# Designing a minibinder for a DsbD N-terminal domain-containing protein

The target is the thiol:disulfide interchange protein DsbD N-terminal domain-containing protein from Myxococcaceae.

Target sequence: MDPASLYEVTTEGTSTQVKAGEKGTFVLAIKSKAGAHVSDEAPLKLELKGSQLTPAKEKLVLADSVARKAEGQAFADPRFEVPFTAAAAGKGSLDAKLVFFICTEKLCARQQKTFSLPVEVL

Starting binder sequence: DENYSIVFDKDGIFTISAFGKEFTSKADFKKMAAEIDEMEFDFGPSSDPKEFEEFLKKIKEKLANQ

The two are predicted to dock like this:
Amino acid sequence: MDPASLYEVTTEGTSTQVKAGEKGTFVLAIKSKAGAHVSDEAPLKLELKGSQLTPAKEKLVLADSVARKAEGQAFADPRFEVPFTAAAAGKGSLDAKLVFFICTEKLCARQQKTFSLPVEVL
Amino acid sequence: DENYSIVFDKDGIFTISAFGKEFTSKADFKKMAAEIDEMEFDFGPSSDPKEFEEFLKKIKEKLANQ
């Protein structure tokens, strides 16, 4: 069974255009499928680098997730919302590396995902 | 991603698979996951078999010292 089939990672909501001198937001969410969850016992690391862009935080852990457990839920799908700024007009990018463990009742599997997102600075 | 995997089952057995090789041992999930994280081995497309063998050697050393 392929553990990557147990979840999806999205960057929906990430700014694709920002004005110089203004803030954008990098968004990353892990959406686990039924019967799976992101481990809160094993490390989660999100590394975020900007080219021509400056993220407010470059190394994030699970505690940085803005997601909260719903009442009666043992786990929450992690969500990160990271502000970034751009000083000058031009082409920028955000590069992210995500490491976490996805778990079921039977197993936990380490996952690694990378993303490269263009951002136009006006 | 390549066919790399690190999987822990509910019986405390973990399996590392890469480059057509498999290593299996017993370990505490939370402790071993943290130790693997500290090694910062990159399981991406640029990994090579020699780096993987060095990673396995470090894992075996940590298990032997437990």
């Amino acid at each position: 069974m392929d553990p990557a089939s147990l979840y999806e990672v999205t960057t929906e909501g990430t700014s694709t255009q920002v004005k110089a001198g203004e803030k954008g937001t990098f968004v990353l969410a892990i959406k686990s499928k039924a019967g799976a969850h992101v481990s809160d016992e094993a490390p989660l690391k999100l590394e975020l680098k900007g080219s021509q862009l400056t993220p407010a935080k470059e190394k994030l852990v699970l505690a940085d997730s803005v997601a909260r457990k719903a009442e009666g839920q043992a786990f929450a799908d992690p969500r990160f919302e990271v502000p970034f700024t751009a000083a000058a007009a031009g082409k920028g990018s955000l590069d992210a590396k995500l490491v976490f463990f996805i778990c079921t009742e039977k197993l936990c599997a380490r996952q690694q995902k990378t993303f490269s997102l263009p951002v136009e600075v006006l | 991603d390549e066919n790399y995997s690190i999987v822990f089952d509910k019986d405390g057995i973990f399996t590392i698979s890469a480059f057509g090789k498999e290593f299996t041992s017993k370990a505490d999930f939370k402790k071993m996951a943290a130790e693997i994280d500290e090694m910062e081995f990159d399981f991406g497309p640029s990994s090579d078999p020699k780096e993987f063998e060095e990673f396995l050697k470090k894992i075996k050393e940590k298990l032997a010292n437990q």

Every structure and binding outcome here is computed rather than measured.

## Trial 1: Ala33 to Trp

True or false: is Ala33 to Trp predicted to weaken the binder's hold on the target?

Prediction: True, it becomes far weaker.

Ala33, in the binder's first helix, rests against target Ala42 and Phe101. Trp keeps both and also reaches target Glu41 and Pro43, but binder Asp37 stops packing against target Lys45. The large ring probably crowds a spot suited to a methyl group. Ala33 stays.

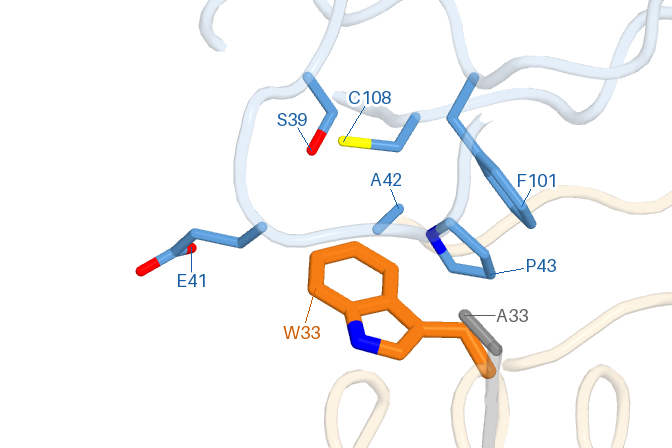
Ala33 to Trp near target Ala42, Pro43 and Phe101, with the old side chain gray, the new one orange and target residues blue. Here and below, any dashes link polar atoms that lie close in one sampled model; the text follows the consensus of the predictions, so the two can differ.

## Trial 2: Asp1 to Gln and Phe43 to Tyr

Does this pair enhance predicted binding?

Prediction: No, it is essentially unaltered.

Neither Asp nor Gln at position 1 holds onto the target. In a binder loop, Tyr43 lies against target Arg110 as Phe did and adds a hydrogen bond to it, with no net benefit for the pair. The starting design stays.

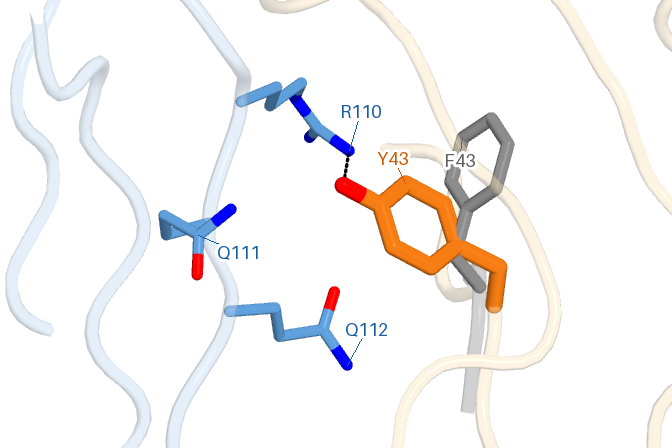
Phe43 to Tyr beside target Arg110 and Gln112.

## Trial 3: Glu38 to Lys and Asp48 to Ser

Do these mutations leave predicted binding increased, decreased or unchanged?

Prediction: Increased.

Neither position, 38 in the first helix or 48 in a loop, makes steady target contact before or after. Binder Lys30, however, now meets target Glu41. Shedding negative charge may shift how the helix sits, though the mutations' individual roles are unknown. Both are carried forward.

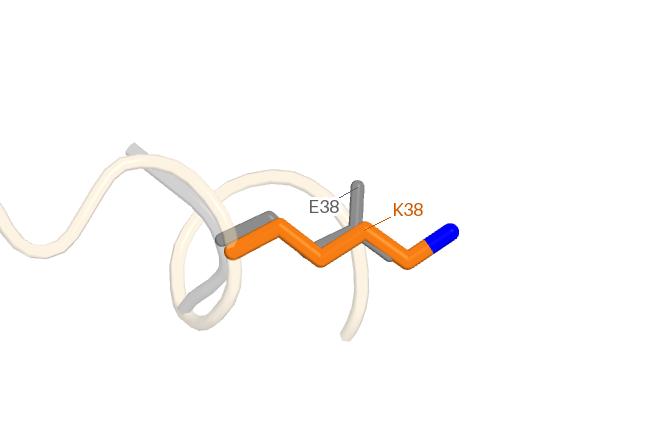
Glu38 to Lys, with no target residue close enough to draw.

## Trial 4: Asp42 to Glu and Lys50 to Glu

True or false: is this pair expected to make a weaker binder?

Prediction: True, it is weaker than the best design so far.

Loop residue Asp42 only grazes target Lys97 and Gln112, while the longer Glu forms a salt bridge with Lys97. Position 50, in the second helix, stays off the interface. The new bridge may not repay two losses: binder Phe43 leaves target Arg110, and binder Lys30 leaves target Glu41.

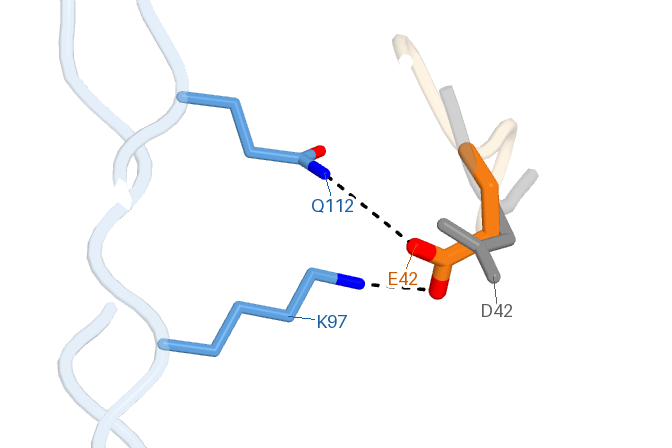
Asp42 to Glu with target Lys97 and Gln112.

## Trial 5: Asp37 to Asn

Is modelled binding enhanced by Asp37 to Asn?

Prediction: No, it barely shifts.

Asp37, in the first helix, sits against target Pro43 and forms a salt bridge with target Lys45. Neutral Asn gives up the bridge but hydrogen-bonds to target Arg110 and the Pro43 backbone. This looks like an even trade, and Asp37 stays.

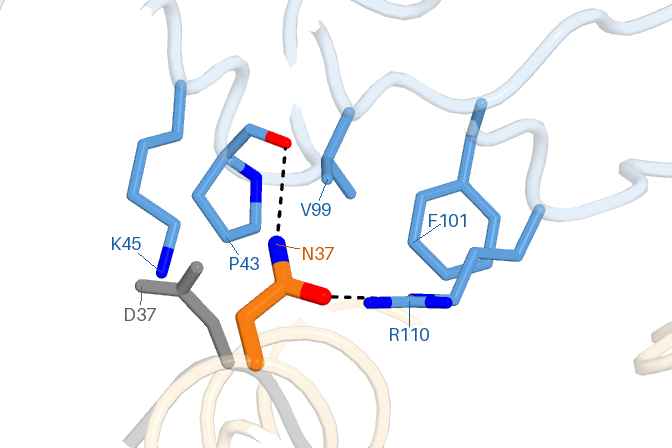
Asp37 to Asn among target Pro43, Lys45 and Arg110.

## Trial 6: Glu35 to Lys and Glu40 to Pro

How would you classify predicted binding with this pair: increased, decreased or unchanged?

Prediction: Decreased.

Helix position 35 has no steady target contact either way, and Pro40 removes a faint loop contact with target Lys45. Binder Ile36 replaces Phe43 against target Arg110, and binder Lys30 loses target Glu41. That rearrangement may be the cost, but neither mutation can be singled out.

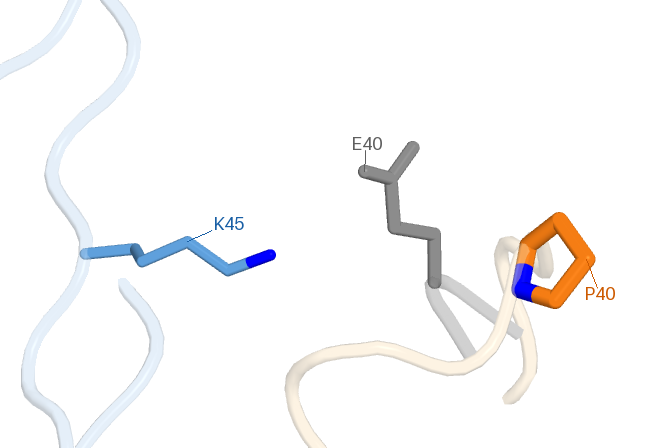
Glu40 to Pro near target Lys45.

## Trial 7: Ile36 to Val and Glu40 to Pro

True or false: do these mutations weaken predicted binding?

Prediction: True, it weakens.

Ile and Val at helix position 36 both just brush target Arg110, and Pro40 again drops the touch on target Lys45. Binder Asp42 gains a hydrogen bond to target Gln112 while binder Lys30 loses target Glu41. These small shifts offer no clear explanation.

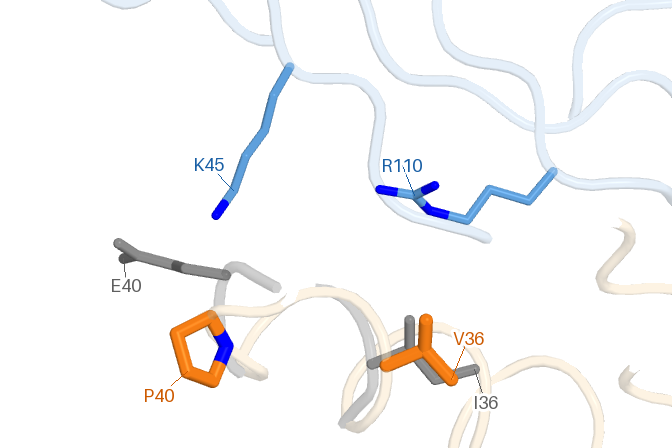
Ile36 to Val and Glu40 to Pro with target Arg110 and Lys45.

## Trial 8: Val7 to Trp and Asp37 to His

Is this variant expected to bind more strongly?

Prediction: No, binding is diminished.

Val7, on the binder's first strand, covers target Leu107 and Ala109, whereas Trp touches only Ala109. His37 stays against target Pro43 and Lys45 but lacks the salt bridge. Binder Phe43 also stops packing on target Arg110. New backbone hydrogen bonds from binder Phe41 and Phe43 apparently fail to compensate.

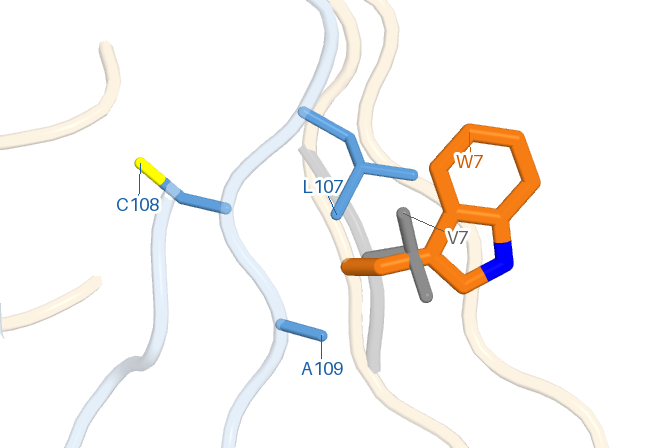
Val7 to Trp beside target Leu107 and Ala109.

## Trial 9: Phe8 to Met

Does Phe8 to Met leave computed binding increased, decreased or unchanged?

Prediction: Decreased.

Phe8, on the first strand, pairs its backbone with target Cys108 and sets its ring against target Phe101. Met keeps the backbone bond but loses the packing. A flexible hydrophobic chain seems a poor substitute for ring-to-ring contact.

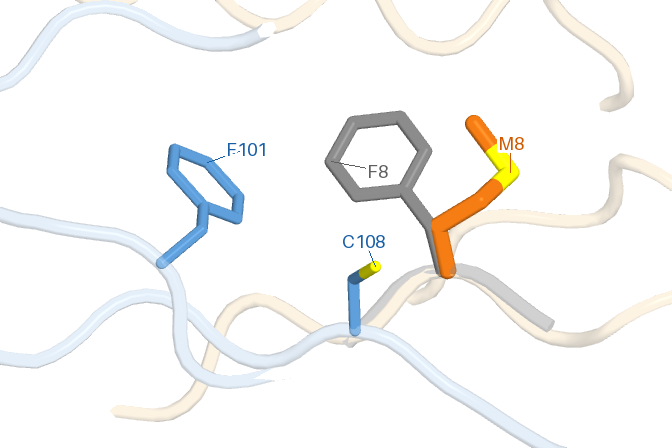
Phe8 to Met with target Phe101 and Cys108.

## Trial 10: Ala34 to Leu and Asp37 to Asn

True or false: is this pair predicted to loosen binding?

Prediction: True, it becomes weaker.

Leu34 presses against target Pro43, which Ala hardly reached. Asn37 again trades target Lys45 for a hydrogen bond to target Arg110, and binder Phe29 loses target Ser39. Since Asn37 alone changed little, suspicion falls on Leu34, whose bulk may displace the helix, alone or together with Asn37.

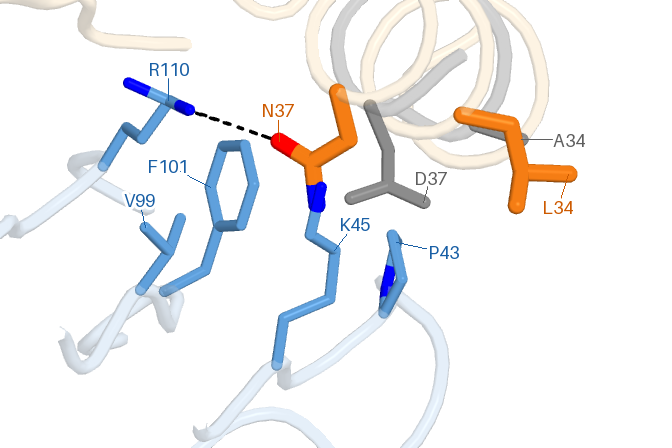
Ala34 to Leu and Asp37 to Asn around target Pro43, Lys45 and Arg110.

## Trial 11: Phe41 to Asp and Pro45 to Ala

Do these mutations enhance modelled binding?

Prediction: No, they diminish it.

Phe41 skims target Arg110, and Asp makes no steady contact despite its complementary charge. Position 45 stays off the target, while binder Lys30 loses target Glu41. Removing an aromatic ring and a rigid proline may loosen this binder loop.

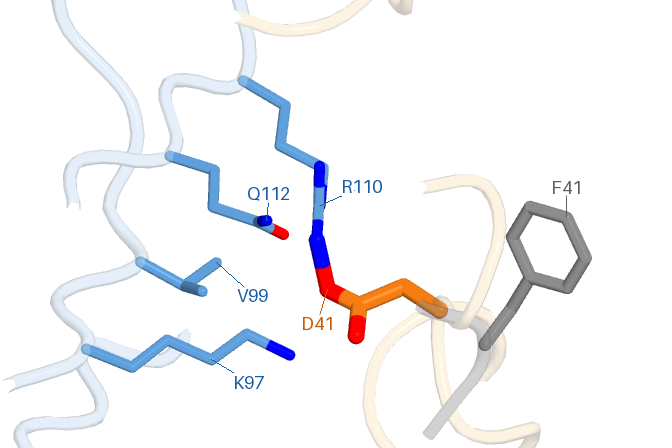
Phe41 to Asp near target Lys97, Val99 and Arg110.

## Trial 12: Glu2 to Ser and Glu40 to Pro

With this pair, is predicted binding increased, decreased or unchanged?

Prediction: Increased.

Ser2 lightly touches target Arg110 and Gln112, where Glu had no steady contact, and Pro40 lets go of target Lys45. The main gains lie next door: binder Asp1 now packs against target Lys113 and hydrogen-bonds to Thr114, and binder Asp42 makes a backbone hydrogen bond to target Lys97.

The smaller Ser may let the N-terminus settle. Pro40 accompanied two predicted losses earlier, so its partner seems to matter, but Ser2 is never tested alone. Both mutations join the best design so far.

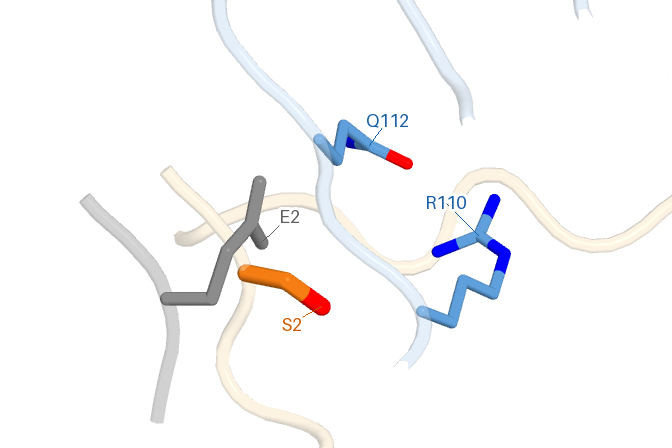
Glu2 to Ser beside target Arg110 and Gln112.

## Trial 13: Asp1 to Asn and Asp42 to Lys

True or false: does this pair weaken computed binding?

Prediction: True, and by a large margin.

Asn1 loses the hold on target Lys113 and Thr114. Lys42 loses the salt bridge to target Lys97 and the backbone bonds to Lys97 and Gln112, plausibly through repulsion between lysines. Binder Phe41 moves onto target Lys97 and Val99, but two anchors vanish together, so their separate worth is unknown.

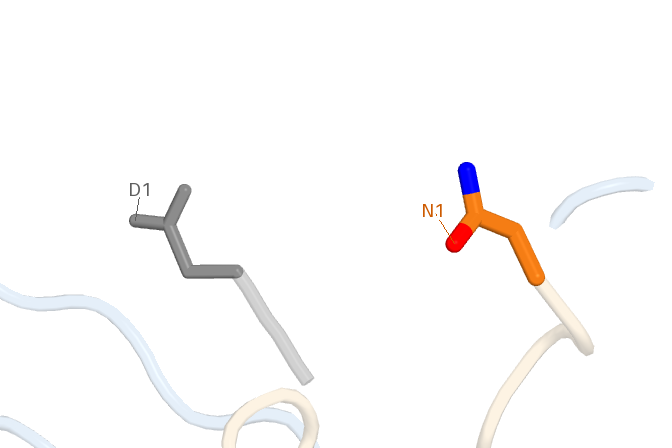
Asp1 to Asn, with the old binder laid onto the new pose and no target residue close enough to draw.

## Trial 14: Lys21 to Met and Phe41 to Asp

Is predicted binding enhanced in this variant?

Prediction: No, it is greatly diminished.

Neither position 21, on the third strand, nor position 41 has steady target contact before or after. Yet binder Asp1 releases target Lys113 and Thr114, and binder Asp42 loses its backbone bond to target Lys97. Both variants carrying Asp41 fare poorly, hinting that Phe41 supports the binder's shape.

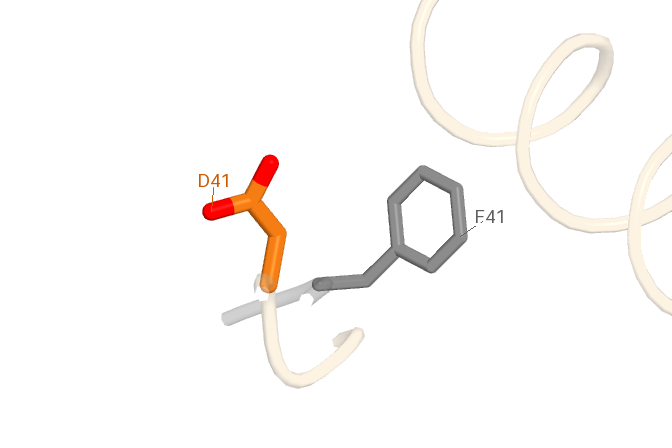
Phe41 to Asp, with no target residue within drawing distance.

## Trial 15: Phe14 to Leu

Would you class modelled binding after Phe14 to Leu as increased, decreased or unchanged?

Prediction: Increased.

Position 14, on the second strand, makes no steady target contact with either side chain, and binder Asp42 even loses its backbone bond to target Lys97. The contacts do not explain the gain; Leu may simply fit the binder's own fold better. It is carried forward.

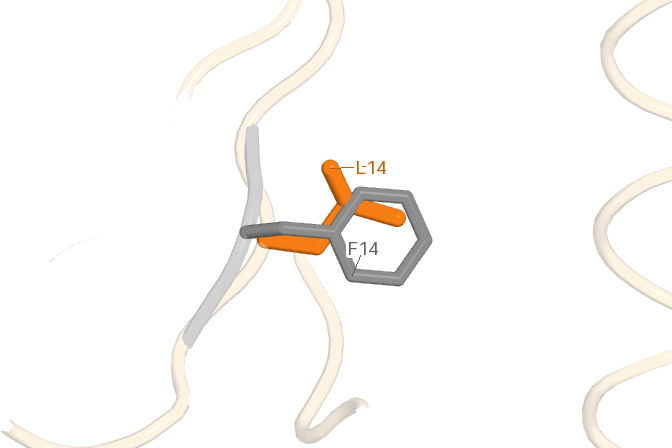
Phe14 to Leu, with no target residue nearby to draw.

## Trial 16: Phe8 to Asn and Phe29 to Tyr

True or false: is this pair expected to weaken binding?

Prediction: True, it is far weaker, and the binder's placement becomes uncertain.

Both original rings lean on target Phe101, and Phe29, in the first helix, also touches target Ser39, Ala42 and Cys108. Adding polar groups to this largely hydrophobic cluster probably disrupts it, though the new contacts cannot be read reliably.

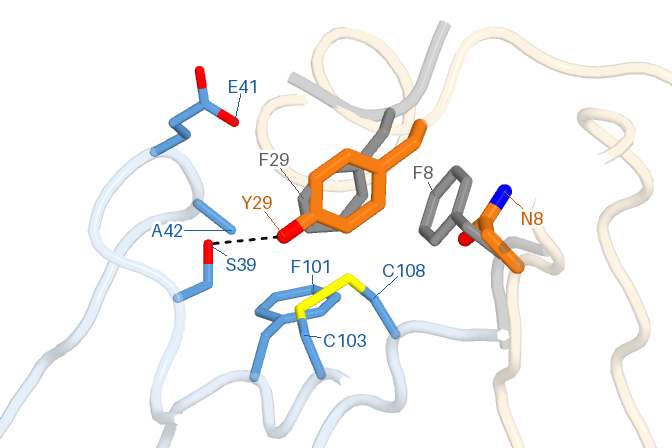
Phe8 to Asn and Phe29 to Tyr around target Ala42, Phe101 and Cys108.

## Trial 17: Asp1 to Val and Asp9 to Ile

Do these mutations strengthen predicted binding?

Prediction: No, it falls sharply.

Val1 has no polar side chain for hydrogen bonding and loses target Lys113 and Thr114. On the first strand, Asp9 brushes target Lys106 and Leu107, while Ile brushes only Leu107. Binder Phe29 and Phe43 also lose target Ser39 and Arg110, respectively. The detached N-terminus is a plausible contributor.

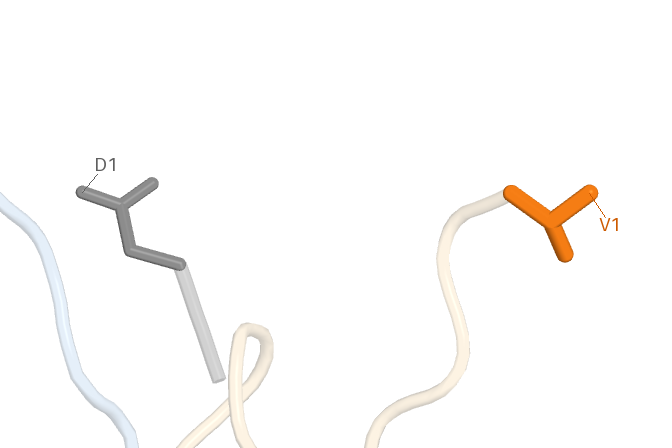
Asp1 to Val, with the old binder overlaid on the new pose and no target residue near enough to draw.

## Trial 18: Val7 to Ala and Phe8 to Tyr

Is computed binding increased, decreased or unchanged by this pair?

Prediction: Decreased, by a lot.

Ala7 keeps target Ala109 but no longer reaches Leu107. Tyr8 retains the backbone bond to target Cys108 yet loses Phe101, perhaps because its hydroxyl fits poorly. The strand still pairs, but with less hydrophobic packing to support it.

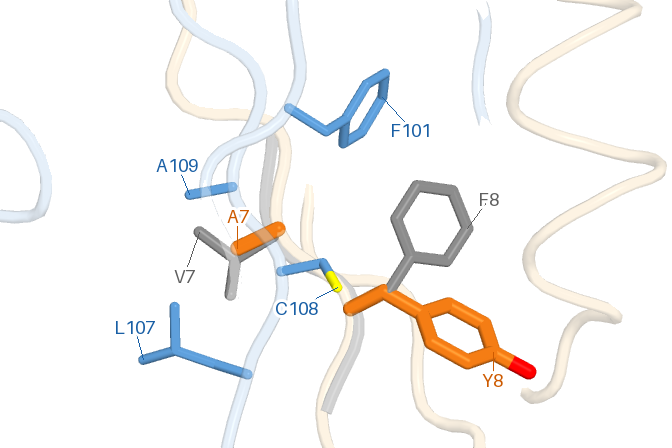
Val7 to Ala and Phe8 to Tyr with target Phe101, Leu107 and Ala109.

## Trial 19: Asp37 to Ser

True or false: does Asp37 to Ser make a weaker binder in the model?

Prediction: True, it becomes weaker.

Ser keeps target Pro43 but swaps the Lys45 salt bridge for a backbone hydrogen bond, and binder Asp1 slips off target Lys113. Asn tolerated losing that bridge in an earlier design while gaining target Arg110; Ser is probably too short to do likewise.

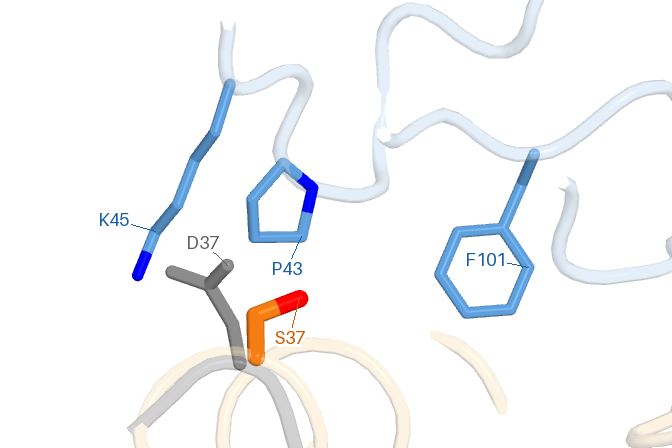
Asp37 to Ser near target Pro43 and Lys45.

## The final design

The best design overall comes from trial 15 and carries Glu2 to Ser, Phe14 to Leu, Glu38 to Lys, Glu40 to Pro and Asp48 to Ser. It is predicted to bind far better than the start, with a confidently modelled interface, although none of the mutated residues is a main contact.

Final sequence: DSNYSIVFDKDGILTISAFGKEFTSKADFKKMAAEIDKMPFDFGPSSSPKEFEEFLKKIKEKLANQ

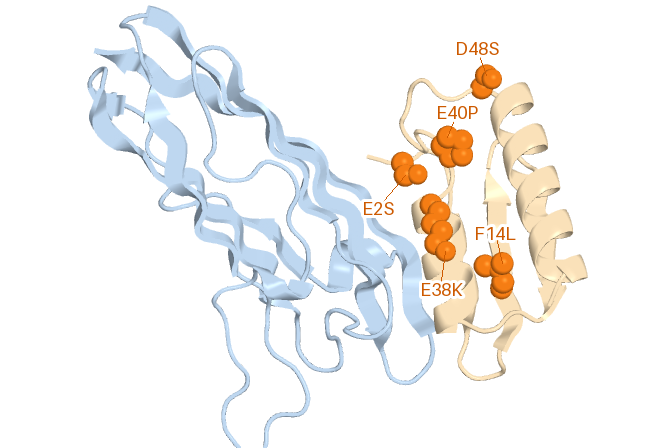
The final complex, with the target pale blue, the binder pale orange and side chains that differ from the start as orange spheres.

## What this target wants

The predictions favor a binder strand whose Ile6, Phe8 and neighboring Lys10 pair their backbones with target Arg110, Cys108 and Lys106. Hydrophobic side chains support it: Val7 on target Leu107 and Ala109, and Phe8, Phe29 and a small Ala33 around target Phe101.

At the edges, they favor Asp1 by target Lys113 and Thr114, Asp37 by Lys45 (or Asn reaching Arg110), Asp42 by Lys97, and an aromatic residue 43 on Arg110.

They disfavor bulk at binder position 33 and probably 34, Met at 8, and Ser at 37. On the weaker evidence of paired mutations, they also disfavor polar groups at 8 and 29, Ala or Trp at 7, Asp at 41, Lys at 42, and replacing Asp1 once it engages the target.